Biochemist: This site on S-adenosylmethionine decarboxylase from Aurunvirus mixes charged and hydrophobic side chains across a helix, a strand and nearby loops. How does a binder cover such a surface while compensating polar groups for the water they lose?

The target sequence is: MYKAERIGTHVILDMVGIDFILLDEMDGFVKWMDGTLWDYECEVLGVQKHKFKPQGFTAVYMLAESHFSIHTWPEKGIAACDIFTCGDISPESIANEVIKWFRPVNFDMKKITR

The starting minibinder, of 87 residues, is: LEDVMSEEEAEELAEEYKKEGLDPEEAAIKIAEKLKKEGKVKADVRVYYDIAYIVAGYYNGLGEDDENAILKEASKIYQKVEEVMNQ

Modelled complex:
């Protein structure tokens, strides 16, 4: 019987108390995230993004062996992210960069080894 | 924060305030007030978060391998700094 090997680490990040402008500036976030993923050697295969009216955005990054997604609610001061990575890339490290970008008053991070 | 105060300068202030008996929130507020009084803080709240991060690391004896723990403490400190400095 073949046993499944662990294939990656999944981080679920919820942030609250974020400045409205940071949660509404989709293009600024995407530009910064592209650079951050490059620095962590995450190969980006594609980005799907959508700016909502009157505010907020969603972005989904397809990575070579993983993904990153974010949804923002500027009117509530909250953002929800999930980061799944395979191999040696630490999703916690990427999540910590996202936390520093948004400067939330509080956050919750759950790590799931898959 | 690098353009207005080096990380080492901020840590030295945190050390001094800790010796004076200030808690991390009080220390971070004093550092933020010092920078604002010297005209080194504009409408950029990033400086306040950087102060909170440095103070959190110093007061809890945490380094780069403890980044998530530093961020947890920094968020608490930042909340207080934001409340005081935005009045």
């Amino acid at each position: 019987m073949y046993k499944a090997e662990r294939i990656g680490t999944h981080v679920i990040l919820d942030m609250v108390g974020i400045d409205f402008i940071l949660l509404d500036e989709m293009d600024g976030f995407v530009k910064w995230m592209d650079g951050t993923l490059w620095d962590y050697e995450c190969e980006v295969l594609g980005v799907q993004k959508h700016k909502f009216k009157p505010q907020g955005f969603t972005a989904v990054y397809m990575l070579a062996e993983s993904h990153f997604s974010i949804h923002t609610w500027p009117e509530k001061g909250i953002a929800a992210c999930d980061i799944f990575t395979c191999g040696d890339i630490s999703p916690e490290s990427i999540a910590n960069e996202v936390i520093k970008w948004f400067r939330p008053v509080n956050f919750d991070m759950k790590k799931i080894t898959r | 924060l690098e353009d207005v105060m080096s990380e080492e300068e901020a840590e030295e202030l945190a050390e001094e305030y800790k010796k004076e008996g200030l808690d991390p929130e009080e220390a971070a507020i004093k550092i933020a007030e010092k920078l604002k009084k010297e005209g080194k803080v504009k409408a950029d709240v990033r400086v306040y978060y950087d102060i909170a991060y440095i103070v959190a690391g110093y007061y809890n004896g945490l380094g780069e391998d403890d980044e998530n723990a530093i961020l947890k403490e920094a968020s608490k400190i930042y909340q207080k700094v934001e409340e005081v400095m935005n009045q």

Structural biologist: It begins mainly by laying its fourth helix along the target from Asn96 to Met109. All structures here are computed, and each binding outcome is a prediction from a modeled interface, not a measurement.

Biochemist: What do the binder swaps N68E and E82K do?

Structural biologist: Predicted binding is greatly improved, and this variant becomes the parent sequence. Position 68, on helix 4, trades a hydrogen bond to target Asn96 for a salt bridge with Lys111, and packs against Phe107 as well as Met109. Lys82 pairs with target Asp19, where Glu82 has no lasting partner. Both complement target charges, though their contributions cannot be separated.

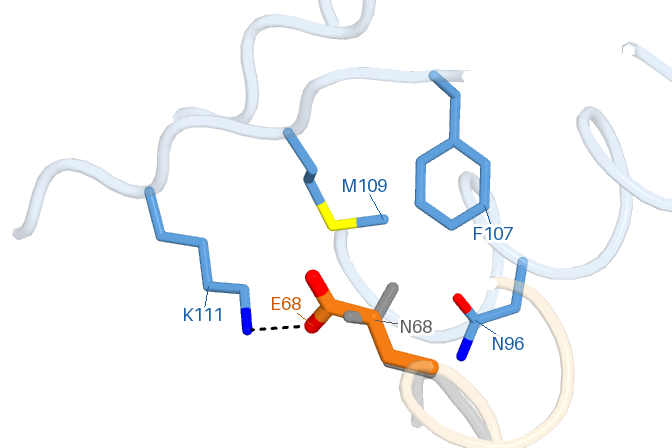
N68E near target Asn96, Phe107, Met109 and Lys111, with the old side chain gray, the new orange and target residues blue. Only one of the repeated predictions is pictured each time, with dashes for its possible hydrogen bonds; some don't hold up in repeat predictions, and the text doesn't count them.

Biochemist: What about Y49W with Y78E?

Structural biologist: Predicted affinity falls sharply. Both tyrosines rest against target Arg103. Trp49, on helix 3, keeps that contact and reaches Lys100, but Glu78 only grazes the arginine, and binder Lys82 loses its salt bridge. An opposite charge may be a poor substitute for aromatic packing here.

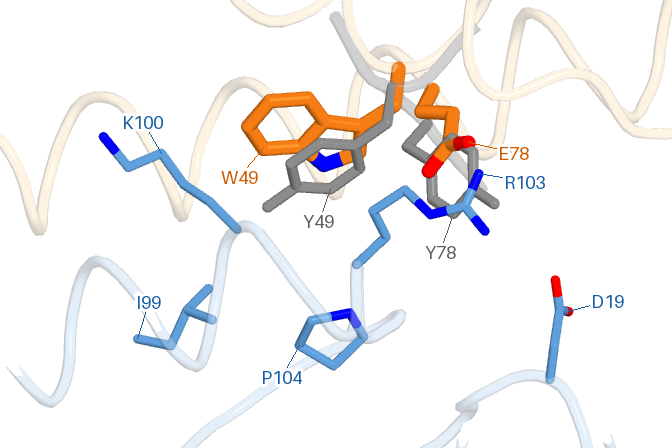
Y49W and Y78E near target Asp19, Lys100 and Arg103.

Biochemist: And S75Y with Q79M?

Structural biologist: The pair is computed to be highly unfavorable, with no reliable pose. In the parent sequence both residues touch target Val105, and Ser75 hydrogen-bonds to the Pro104 backbone. A tyrosine may not fit so close to the main chain.

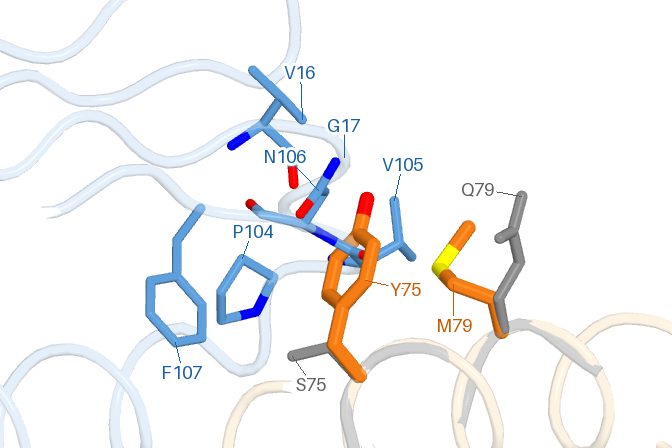
S75Y and Q79M on the parent pose, near target Pro104 and Val105.

Biochemist: How do V45Y and L71M fare?

Structural biologist: Predicted binding is much reduced. Tyr45, in a binder loop, finds no steady partner, while Met71 keeps leucine's target neighbors: Asn96, Ile99, Lys100 and Phe107. Binder Glu68 slips off Met109, but the contacts do not really explain so large a drop.

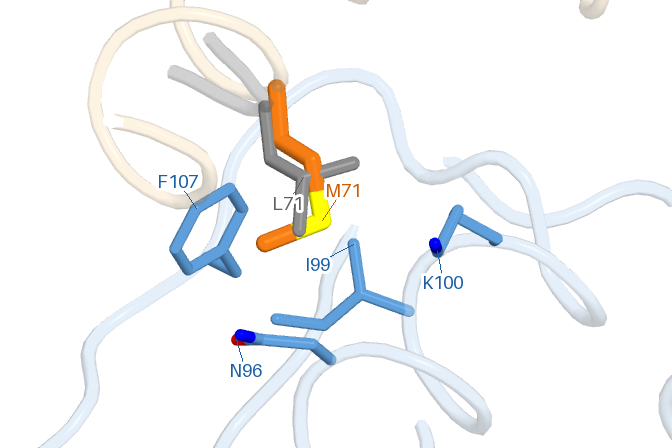
L71M among target Asn96, Ile99, Lys100 and Phe107.

Biochemist: What happens with K72Y and S75F?

Structural biologist: They are predicted to impair binding severely, and no trustworthy complex emerges. Binder Lys72 normally lies against target Phe107 and hydrogen-bonds to its backbone. The swaps remove both that amine and the serine hydroxyl, probably costing two backbone anchors.

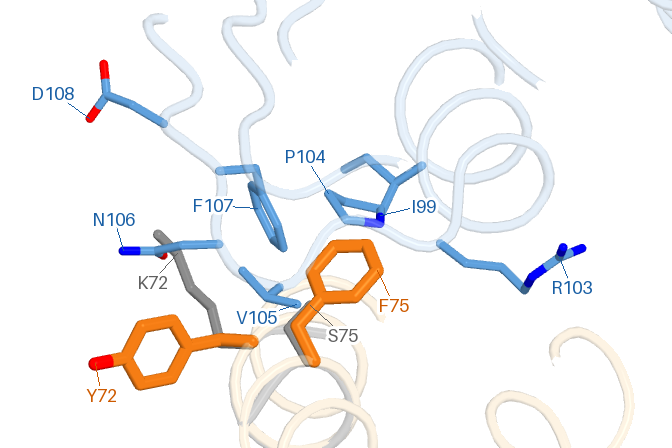
K72Y and S75F on the parent pose, near target Pro104 and Phe107.

Biochemist: And the shorter side chains of E68D and Q79N?

Structural biologist: Predicted affinity falls. Asn79 still touches target Val105, but Asp68 gives up Phe107, Met109 and the Lys111 salt bridge for a hydrogen bond to Asn96. The charge is the same, so glutamate's extra reach seems to matter.

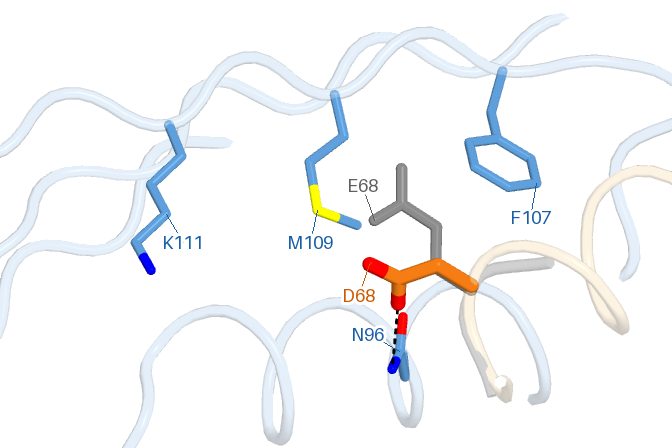
E68D near target Asn96, Phe107, Met109 and Lys111.

Biochemist: What about E33Q with V45R?

Structural biologist: Predicted binding is improved, so both swaps join the parent sequence. Neither Gln33, on helix 2, nor Arg45 holds a target contact, whereas Val45 brushes Asp19 and Arg103. Neighboring binder Asp44, however, gains a backbone hydrogen bond with target Arg103. The benefit may be indirect, through loop shape or overall charge.

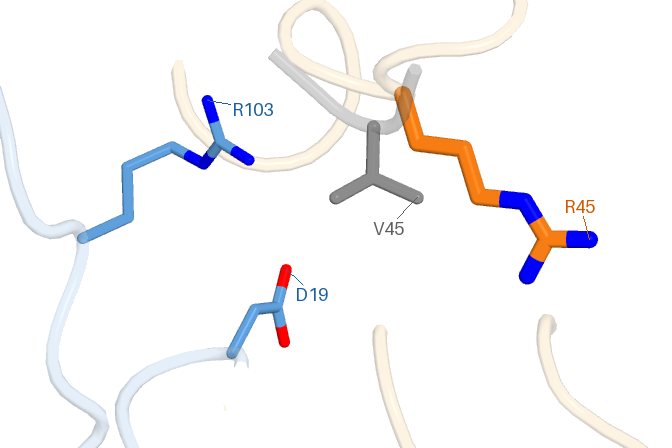
V45R near target Asp19 and Arg103.

Biochemist: How does a variant with L71E and S75A compare?

Structural biologist: It is computed to be strongly unfavorable and cannot be placed with confidence. Glutamate would put a charge where binder Leu71 meets the target's hydrophobic Ile99 and Phe107, and alanine lacks the hydroxyl that bonds to Pro104. Either could contribute.

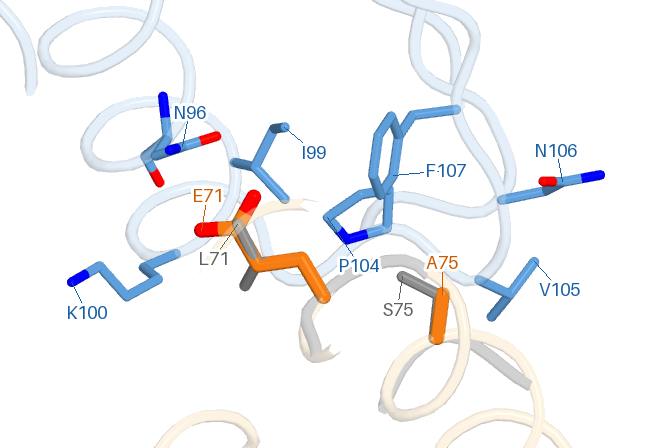
L71E and S75A on the parent pose, near target Ile99, Pro104 and Phe107.

Biochemist: And K76V with Y78E?

Structural biologist: Predicted affinity falls steeply. Position 76 loses only a glancing touch on target Val105, but Glu78 again hardly reaches Arg103. Binder Lys72 gains a hydrogen bond to Asn106, while Ser75 leaves Val105 and Lys82 loses Asp19. Both Glu78 variants break that bridge, suggesting that Tyr78 helps seat this end of the helix.

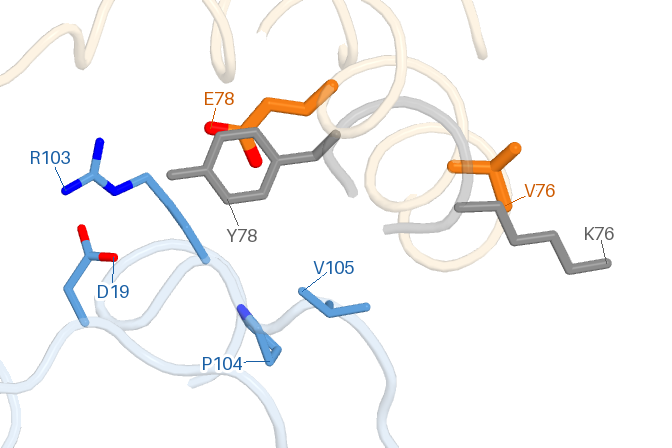
K76V and Y78E near target Asp19, Arg103 and Val105.

Biochemist: What do E68M and L71N give?

Structural biologist: Predicted binding is greatly reduced. Met68 preserves packing with target Phe107 and Met109 but cannot form the Lys111 salt bridge. Asn71 hydrogen-bonds to target Asn96, yet sets a polar amide against Ile99 and Phe107. Binder Glu67 also loses its bridge to Lys100, and new contacts, including binder Arg46 with target Trp101, apparently do not compensate.

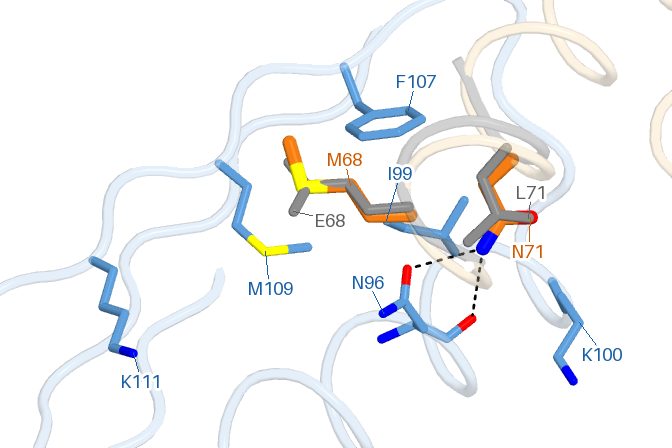
E68M and L71N near target Asn96, Phe107, Met109 and Lys111.

Biochemist: What about D44E and Y53I?

Structural biologist: They are predicted to impair binding heavily, leaving the pose uncertain. In the parent sequence, Asp44 has its backbone hydrogen bond with target Arg103, and Tyr53, on helix 3, only skims Lys100. Such modest contacts leave the cause unclear.

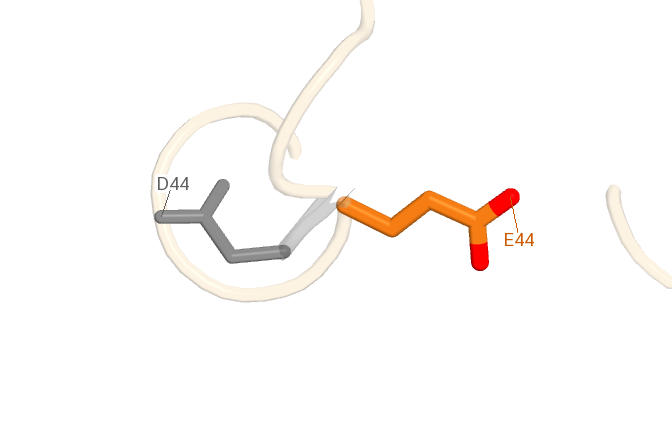
D44E laid onto the parent pose.

Biochemist: And L71Y with S75N?

Structural biologist: Predicted affinity falls a long way, with no dependable pose. Both swaps enlarge binder residues that already touch the target, Leu71 at Ile99 and Phe107 and Ser75 at Pro104, so crowding is plausible.

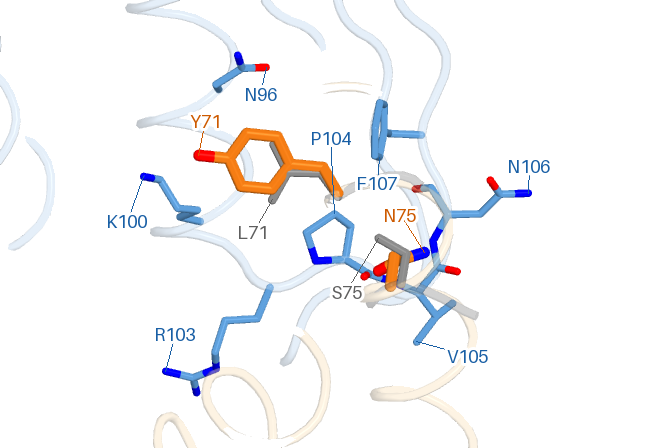
L71Y and S75N on the parent pose, near target Lys100, Pro104 and Phe107.

Biochemist: How about E68L with S75W?

Structural biologist: This variant is computed to be very unfavorable, and its placement is unresolved. Leucine cannot pair with the charge of target Lys111, and tryptophan probably overfills serine's space beside Pro104 and Val105.

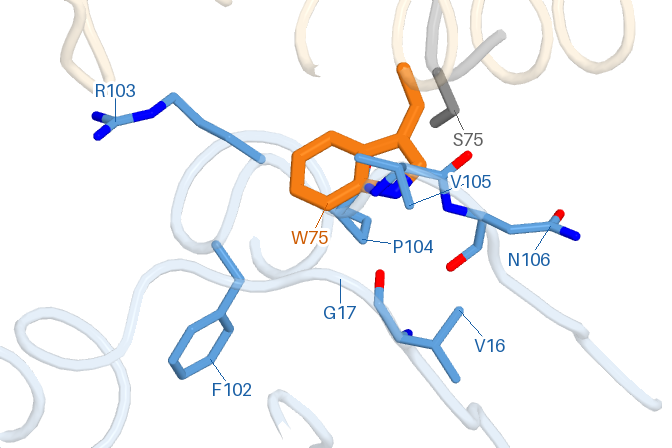
S75W on the parent pose, near target Pro104, Val105 and Asn106.

Biochemist: What follows from Y49R and K72I?

Structural biologist: Predicted binding is sharply reduced, and the binder sits differently. Position 49 leaves target Lys100 and Arg103 for Trp38 and a salt bridge with Asp39, while position 72 leaves Phe107 for the target's Val44. These contacts belong to another pose and add nothing to the original interface.

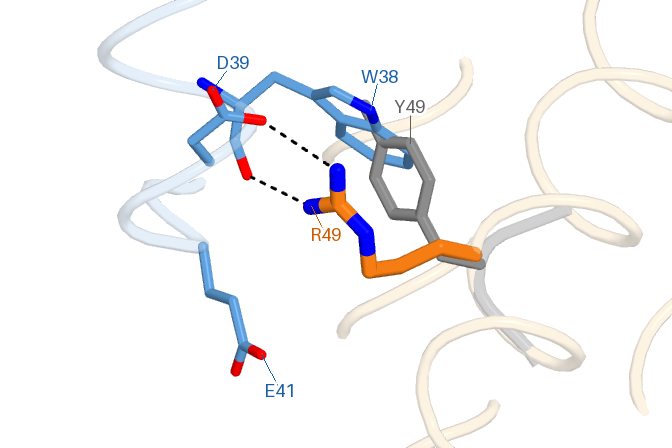
Y49R near target Trp38, Asp39 and Glu41, with the parent binder laid onto the new pose.

Biochemist: And E67H with K72V?

Structural biologist: Predicted affinity falls greatly, without a convincing complex. Binder Glu67 ordinarily pairs with target Lys100, despite lying near the like-charged Glu97. Histidine would forfeit that bridge, and valine's side chain cannot hydrogen-bond to the Phe107 backbone.

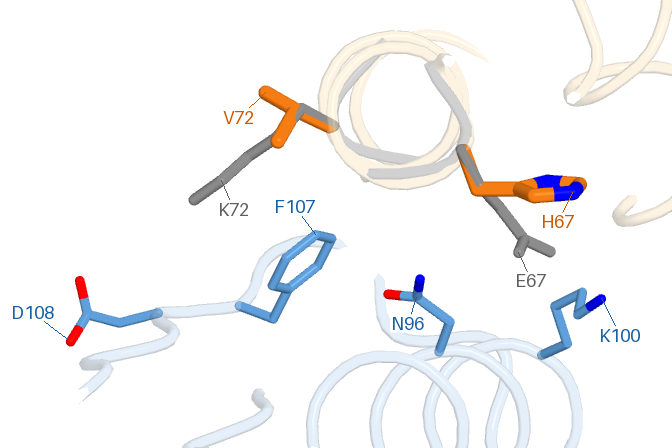
E67H and K72V on the parent pose, near target Asn96, Lys100 and Phe107.

Biochemist: What do E67Y and L71I do?

Structural biologist: They are predicted to impair binding strongly, again with no settled pose. Tyrosine removes the charge facing target Lys100, and isoleucine, branched nearer the backbone, may fit Ile99 and Phe107 less well than leucine. Neither effect is isolated.

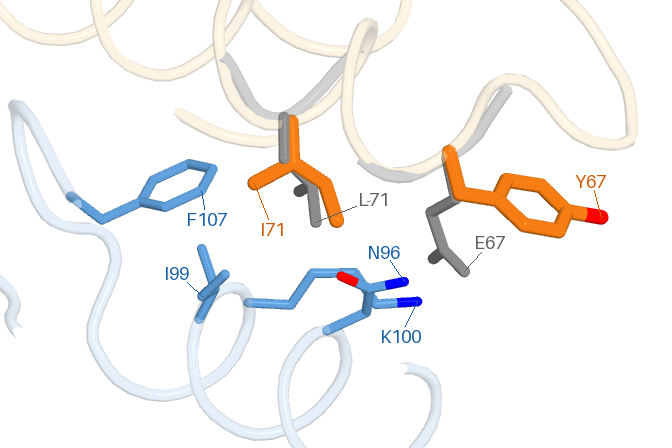
E67Y and L71I on the parent pose, near target Ile99, Lys100 and Phe107.

Biochemist: How do I29V and S75A fare?

Structural biologist: Predicted binding is much reduced. Binder position 29, on helix 2, has no stable target contact either way. Ala75 still touches target Val105 but loses the Pro104 hydrogen bond, and binder Asp44 loses its bond with Arg103. The missing hydroxyl is a likely cause, though Val29 could affect the binder's fold.

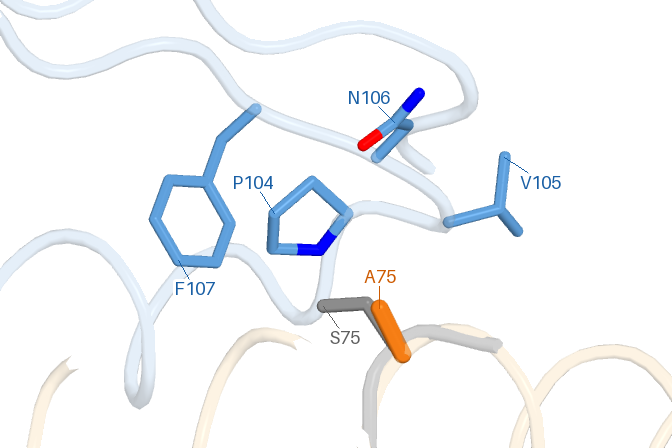
S75A near target Pro104, Val105, Asn106 and Phe107.

Biochemist: What about V55I with K72E?

Structural biologist: Predicted affinity falls drastically, and the binder's position is left in doubt. Binder Val55, on helix 3, has no lasting target partner in the parent sequence, whereas Lys72 rests on target Phe107 and hydrogen-bonds to its backbone. Glutamate reverses the charge and cannot donate that bond, which plausibly explains the loss, although the larger Ile55 might also disturb the binder's own packing.

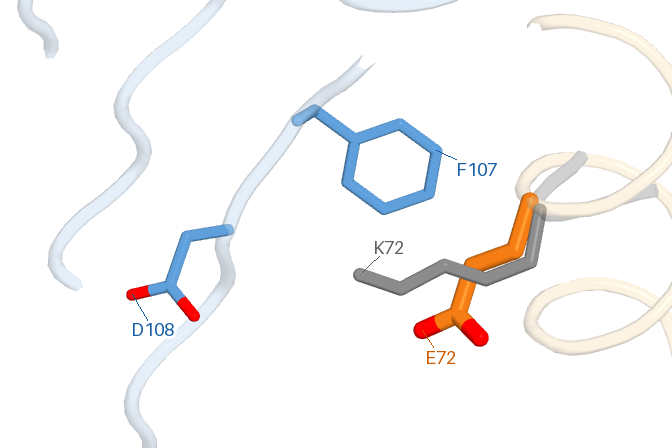
K72E on the parent pose, near target Phe107 and Asp108.

Biochemist: And S75A with N86E?

Structural biologist: The combination is computed to be unfavorable. Binder position 86 stays off the interface, while Ala75 loses the hydrogen bond and only grazes target Pro104 and Val105. Binder Arg45 gains a salt bridge to target Asp19, and binder Lys72 and Tyr78 gain hydrogen bonds, but Asp44 loses target Arg103 and Glu68 loses target Met109. The result again points toward serine's hydroxyl.

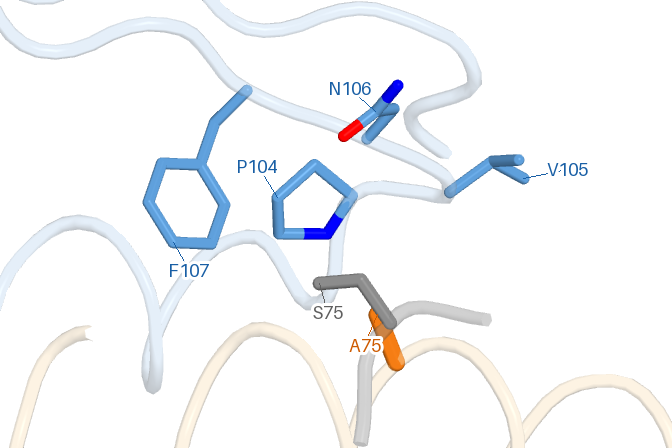
S75A beside target Pro104, Val105, Asn106 and Phe107.

Biochemist: Which sequence comes out best overall?

Structural biologist: The parent sequence carrying E33Q, V45R, N68E and E82K does. Its predicted binding is greatly improved over the start, and its interface is modeled with confidence.

That sequence is: LEDVMSEEEAEELAEEYKKEGLDPEEAAIKIAQKLKKEGKVKADRRVYYDIAYIVAGYYNGLGEDDEEAILKEASKIYQKVKEVMNQ

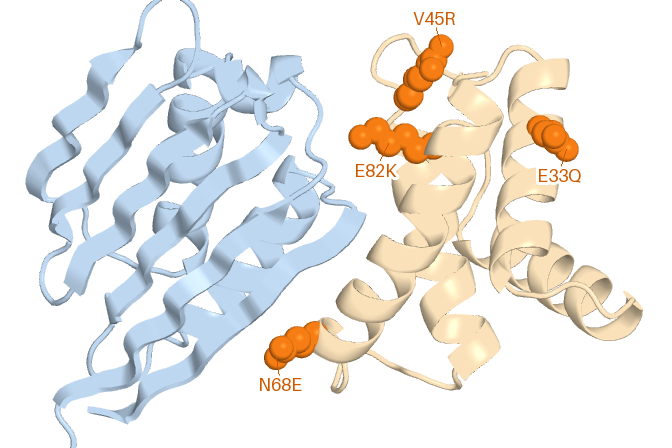
The whole final complex, with the target pale blue, the binder pale orange and the side chains that differ from the start as orange spheres.

Biochemist: So what does this target want from a binder?

Structural biologist: The predictions favor a helix with a closely fitted center and complementary charges at either end. In the center, binder Leu71 covers target Ile99 and Phe107, while Lys72 and the small Ser75 hydrogen-bond to the target backbone at Phe107 and Pro104. At one end, binder Glu67 and Glu68 pair with target Lys100 and Lys111, and at the other, binder Lys82 meets target Asp19 and the Gly17 backbone. Target Arg103 is flanked by the binder's aromatic Tyr49 and Tyr78, along with Arg46 and the Asp44 backbone, and binder Gln79 rests on target Val105.

Because the swaps come in pairs, the lesson at any one position is an inference. Still, the predictions argue against adding bulk or dropping the hydroxyl at binder position 75, replacing Leu71 even with a similar hydrophobic residue, and giving up the lysine at 72. They also disfavor neutralizing the glutamates at 67 and 68, shortening the one at 68, and trading the tyrosines at 49 and 78 for charged side chains.